The target is the Regulatory protein FmdB Zinc ribbon domain-containing protein from Pseudomonadota.

Target sequence: MVGNEEKYRRMALRRAEGYREPSPPKRPVAAAESYLVAHACFTCRKSFKVHPREEGKAKCPSCAGELHVMGRSFKAPPMKDKEQWMKVQALFAHGLRFFSYRSYPGAPKLPARFKEVERFVAEHPNHPFRVAEPNIRLQPTG

Starting binder sequence: RDEAEEYFYSFYYYLYRRLREAGVDFDAYYYENDEEGLLAVVIIIHLPDGYYYRYYYKYYRQQ

All structures and binding effects described here are computed, and would need confirming by experiment.

The first trial, p.Tyr16Leu + p.Phe26Gln, is predicted to bind worse than its parent, the starting design. In the binder's helix, Tyr16 hydrogen-bonds to target Glu33 and rests against target His51, while Phe26, in the first strand, has no stable partner. Leucine cannot supply that hydrogen bond, but the variant cannot be placed reliably, so the cause is uncertain. The parent stays.

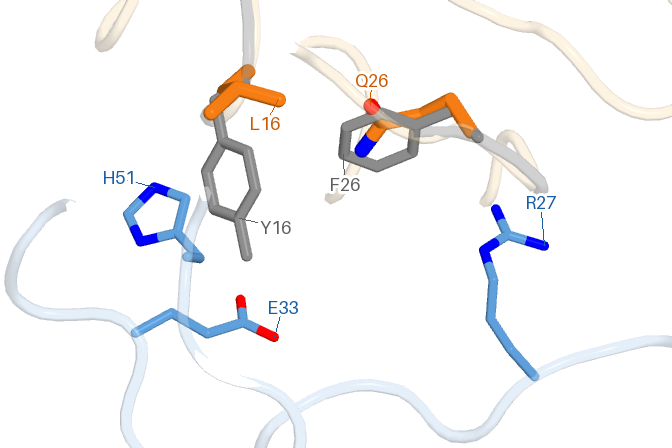
Binder p.Tyr16Leu + p.Phe26Gln on the parent's pose, with old side chains gray, new ones orange, and target Arg27, Glu33 and His51 blue. These views use one predicted model apiece and draw its polar contacts as dashes; only those that persist from model to model count as bonds in the text.

The second trial flags p.Ala28Pro + p.His46Arg as far looser in predicted binding, and it is discarded. Proline removes a backbone NH from the binder's first strand, and arginine replaces a second-strand histidine that lies against target Pro24. Either could be disruptive, but no dependable complex emerges to distinguish them.

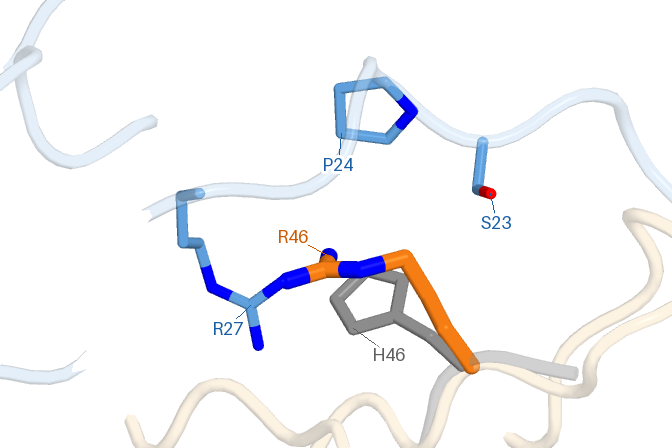
Binder p.His46Arg on the parent's pose, with target Ser23, Pro24 and Arg27.

Given p.Tyr55Glu + p.Lys58Arg, binding is expected to be essentially unaltered, so the parent stands. Both positions lie in the binder's third strand. The pose moves and position 55 loses its contact with target Arg14, while position 58 engages nothing consistently before or after. That contact appears dispensable.

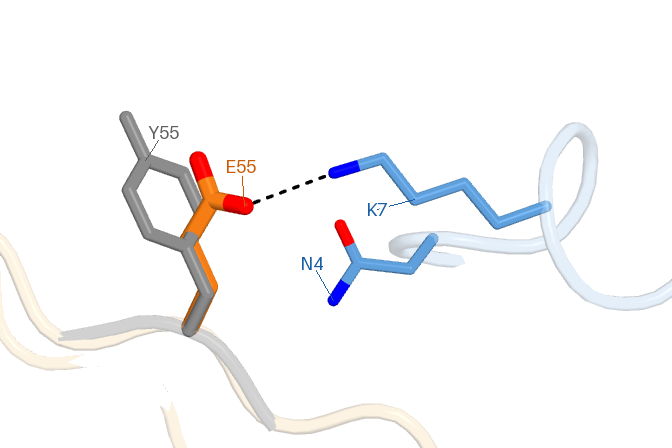
Binder p.Tyr55Glu, the parent overlaid on the new pose, with target Asn4 and Lys7.

In the fourth trial, p.Arg20Tyr + p.Tyr31Leu lowers predicted binding and is rejected. The helix gives up the charge that pairs Arg20 with target Glu33, and the first strand loses the ring that lies against target Lys46 and Phe48. Both losses are plausible causes, although the variant's placement is unresolved.

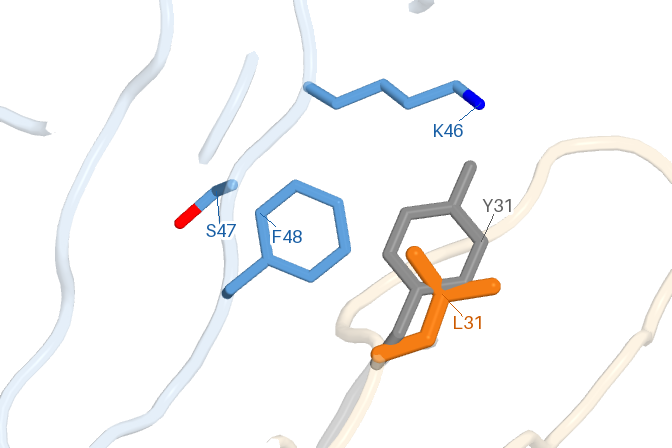
Binder p.Tyr31Leu on the parent's pose, with target Lys46, Ser47 and Phe48.

The pair p.Tyr13Thr + p.Gly50Asn is computed to be roughly neutral and is not retained. In the helix, the shorter threonine loses Tyr13's packing against target Leu36 and His51. In the third strand, Gly50 only grazes the target and asparagine finds no lasting partner. Binder Tyr55 also leaves target Arg14 as the pose adjusts. The contacts do not explain why these losses are tolerated.

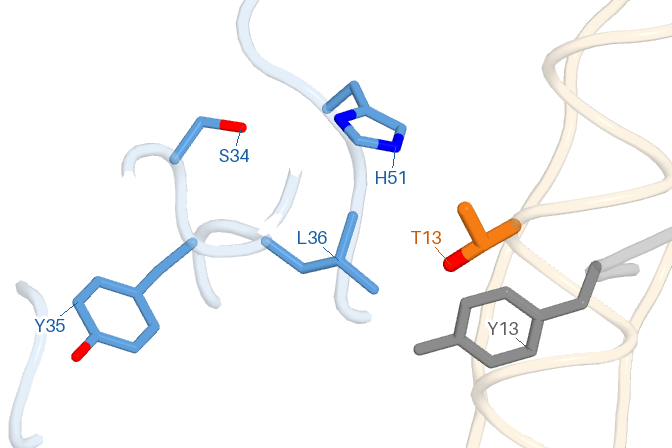
Binder p.Tyr13Thr, with target Ser34, Tyr35, Leu36 and His51.

Prediction marks p.Tyr16Ile + p.Gly50Ser as about indistinguishable from the parent, which remains. Ile16 still touches target His51 but cannot hydrogen-bond to target Glu33, and Ser50 is unengaged. As the binder resettles, its Tyr12 and Tyr13 leave target His51, its Ala28 forms a backbone hydrogen bond with that residue, and its Asp25 pairs with target Arg53. Gains and losses may cancel.

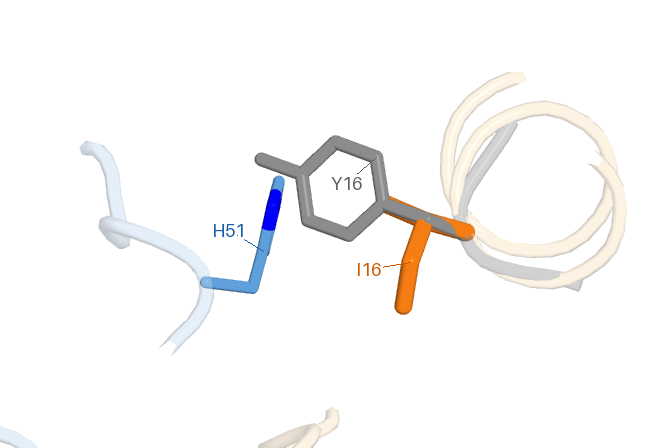
Binder p.Tyr16Ile, the parent overlaid on the new pose, with target His51.

Given p.Phe11Leu + p.Tyr56Asp, binding is expected to be greatly improved, and this variant becomes the parent. In the helix, Leu11 meets target Pro22, whereas phenylalanine had no regular contact. In the third strand, Asp56 trades a glancing touch on target Pro61 for a seemingly unfavorable position near the like-charged target Glu17. The benefit may come from the altered pose, in which binder Tyr7 reaches target Pro22, and binder Tyr9 and Tyr12 hydrogen-bond to target Lys49 and the His51 backbone, respectively.

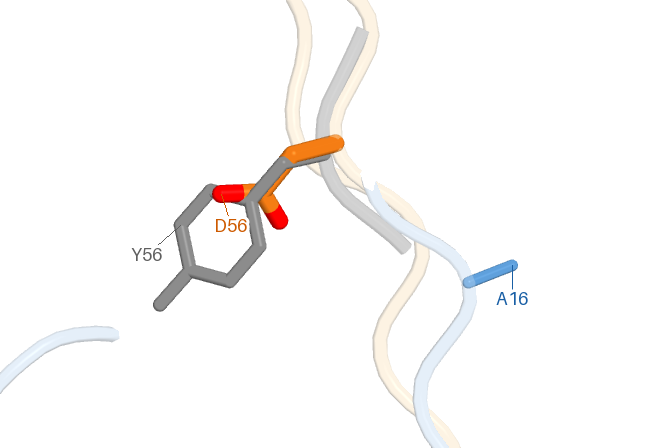
Binder p.Tyr56Asp, the preceding parent overlaid on the new pose, with target Ala16.

The eighth trial, p.Phe8Met + p.Tyr30Phe, gives a better predicted binder, and both replacements are carried forward. Helix position 8 has no persistent target contact with either residue. Phe30, lacking the hydroxyl, keeps the first strand's backbone hydrogen bond to target Lys49 but no longer packs against it, and binder Leu11 slips off target Pro22. These contacts do not account for the gain.

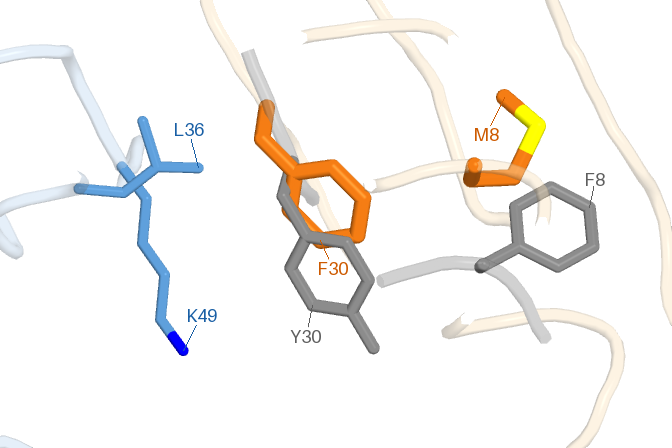
Binder p.Phe8Met + p.Tyr30Phe, with target Leu36 and Lys49.

The ninth trial flags p.Tyr16Arg + p.Tyr29Ile as far looser in modelled binding, and it is dropped. In the parent's first strand, Tyr29 nestles among target Phe48, Val50, Pro61 and Leu67 and hydrogen-bonds to the target Lys59 backbone. Isoleucine is hydrophobic but has neither that reach nor a hydroxyl. The binder's Tyr16 ring, bonded to and resting on target His51, also disappears, and without a trustworthy pose the blame cannot be divided.

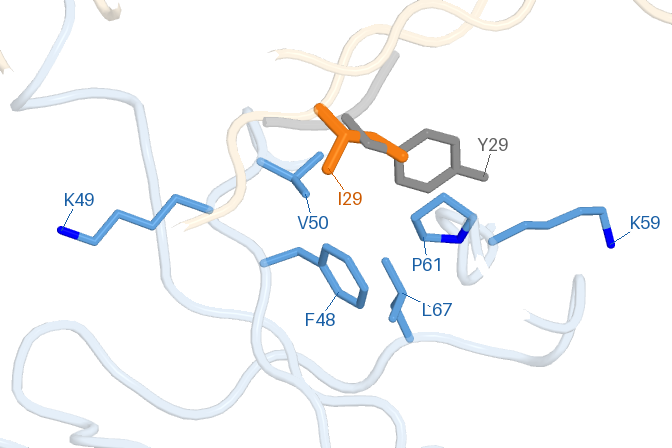
Binder p.Tyr29Ile, with target Phe48, Lys49, Val50, Lys59, Pro61 and Leu67.

Next, p.Ala28Pro + p.Phe30Tyr lowers predicted binding, leaving the parent in place. Pro28 only brushes target Val50, and Tyr30 regains its packing against target Lys49, but binder Tyr16 loses its hydrogen bond to target His51. Both variants containing Pro28 have fared poorly, consistent with proline straining the strand, although neither tests it alone.

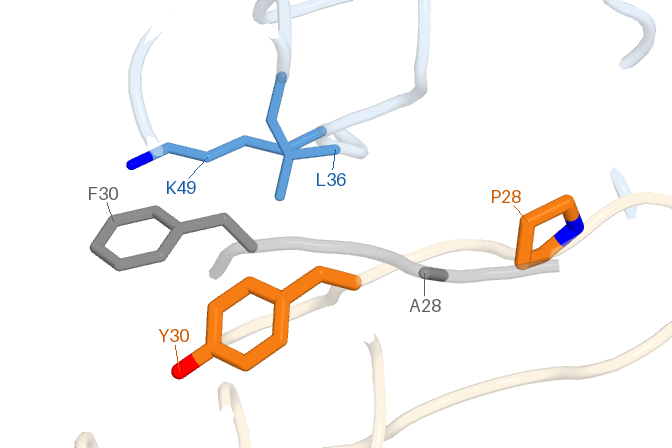
Binder p.Ala28Pro + p.Phe30Tyr, with target Leu36 and Lys49.

Given p.Tyr31Ile + p.Tyr53His, expected binding is greatly diminished, and the variant is set aside. Ile31 retains target Phe48 but loses target Lys46, whose long side chain may suit a flat ring better. In the third strand, His53 gives up faint contacts with target Glu6 and Lys7. New packing of binder Phe30 against target Leu36 and Lys49 apparently does not compensate.

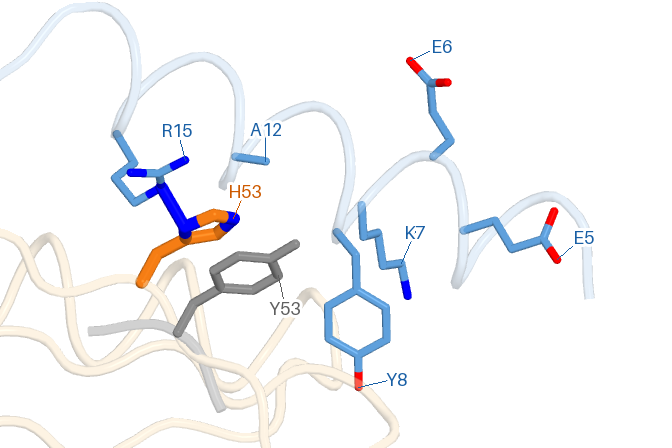
Binder p.Tyr53His, with target residues including Glu6, Lys7 and Tyr8.

The pair p.Tyr16Arg + p.Phe30Ile is predicted to make a much worse binder and is not kept. Arg16 lies against target His51 without tyrosine's hydrogen bond, and binder Tyr12 loses its bond to that residue's backbone. Ile30 preserves the backbone pairing with target Lys49. A poorer hold on the histidine may be responsible, though the missing ring at position 30 could contribute.

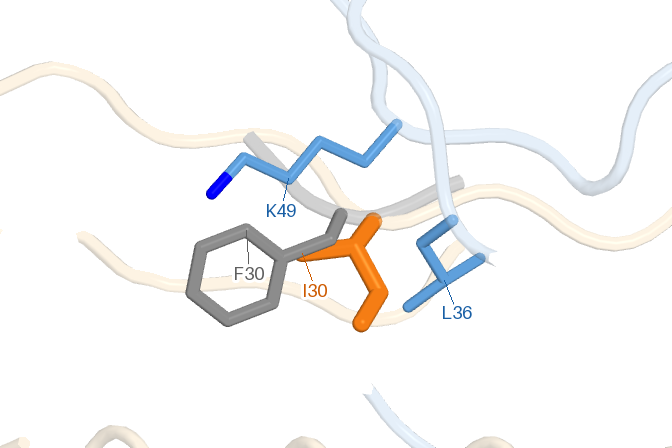
Binder p.Phe30Ile, with target Leu36 and Lys49.

Prediction marks p.Tyr13Phe + p.Val42Ile as tighter than the parent, which it replaces. The helix ring at position 13 moves from target Ala32 and Tyr35 to target Leu36. In the second strand, the slightly longer Ile42 settles against target Pro61, which valine scarcely reached. Closer nonpolar fit plausibly outweighs a lost salt bridge between binder Arg1 and target Glu33.

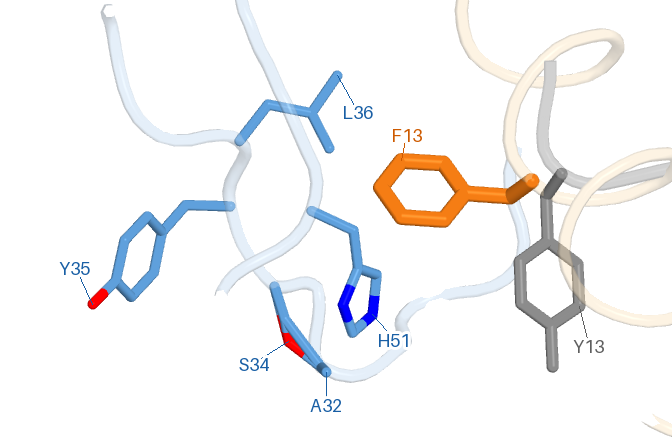
Binder p.Tyr13Phe, with target Ala32, Ser34, Tyr35, Leu36 and His51.

In the fourteenth trial, p.Leu11Phe + p.Asp56Tyr lowers computed binding, so this reversal of the seventh is rejected. Position 11 remains unengaged, and Tyr56 merely skims target Pro61 and Ser62, where aspartate had no firm contact. The effect again seems indirect: binder Tyr14 leaves target Pro25, binder Tyr16 loses its hydrogen bond to target His51, and binder Tyr12 switches from that histidine's backbone to its side chain.

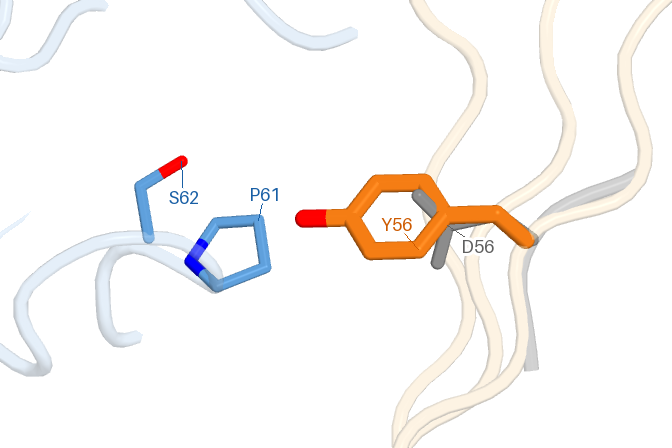
Binder p.Asp56Tyr, the parent overlaid on the new pose, with target Pro61 and Ser62.

Given p.Ala28Ser + p.Ile42Met, binding is expected to diminish, and the parent is retained. Serine, like alanine, hardly meets target Lys49 and Val50, while Met42 keeps target Pro61 and adds target Phe48. The contacts leave the decline unexplained, though methionine's flexibility or serine's polarity might carry a cost.

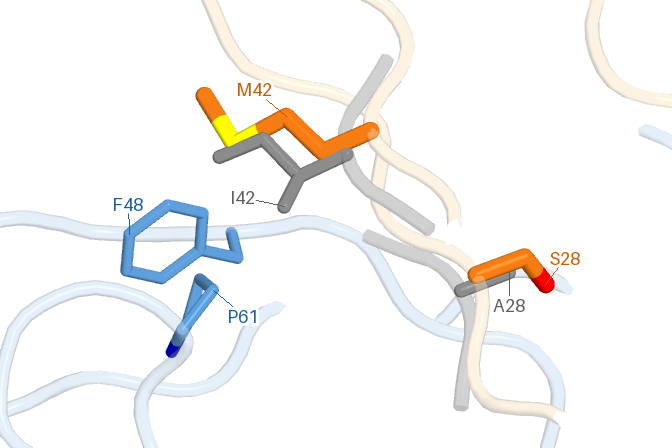
Binder p.Ala28Ser + p.Ile42Met, with target Phe48 and Pro61.

The pair p.Asp27Glu + p.Lys58Arg gives a worse predicted binder and is not adopted. Glu27 maintains the first strand's salt bridge to target Arg53, and position 58 still lacks a stable partner. The longer acid may displace the binder, whose Tyr16 loses its hydrogen bond to target His51, but the two replacements are not separated.

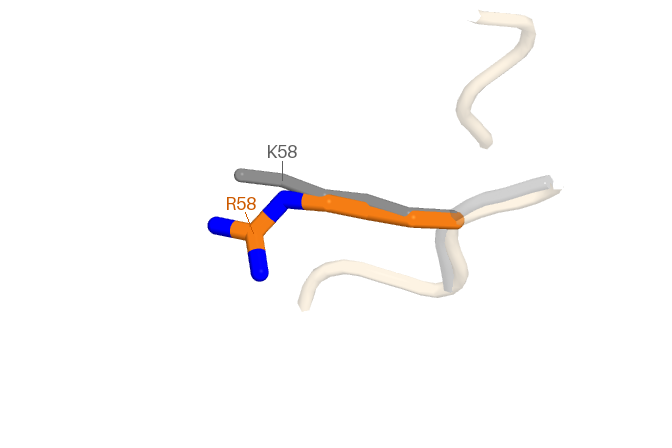
Binder p.Lys58Arg, the parent overlaid on the new pose, with no target residue near enough to draw.

The best design comes from the thirteenth trial and is predicted to bind far better than the start, with a confidently modelled interface. It carries p.Phe8Met + p.Phe11Leu + p.Tyr13Phe + p.Tyr30Phe + p.Val42Ile + p.Tyr56Asp.

Final binder sequence: RDEAEEYMYSLYFYLYRRLREAGVDFDAYFYENDEEGLLAVIIIIHLPDGYYYRYDYKYYRQQ

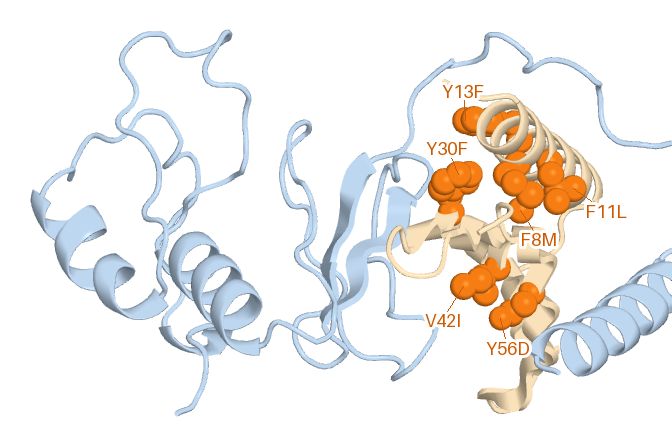
The final complex, with the target pale blue, the binder pale orange, and side chains differing from the start as orange spheres.

The predictions favor a binder whose first strand pairs with the target backbone at Lys49 and presents a run of aromatic rings. Binder Tyr29 covers target Phe48, Val50, Pro61 and Leu67 while bonding to the Lys59 backbone, binder Phe30 meets target Leu36, and binder Tyr31 spans target Lys46 and Phe48. Around these, the preferred residues are a short acid at binder position 27 for target Arg53 and isoleucine at 42 for target Pro61. The binder's helix contributes more rings, Tyr9, Tyr12, Phe13 and Tyr16, around target Leu36 and His51, with hydroxyls where hydrogen bonds are available. Binder Leu11 and Asp56 are favored together despite having no lasting target contact.

The predictions disfavor aliphatic residues at binder positions 29 and 31, proline at 28 and arginine at 16. Each warning rests on paired replacements, so it marks a likely liability whose individual cost is unknown.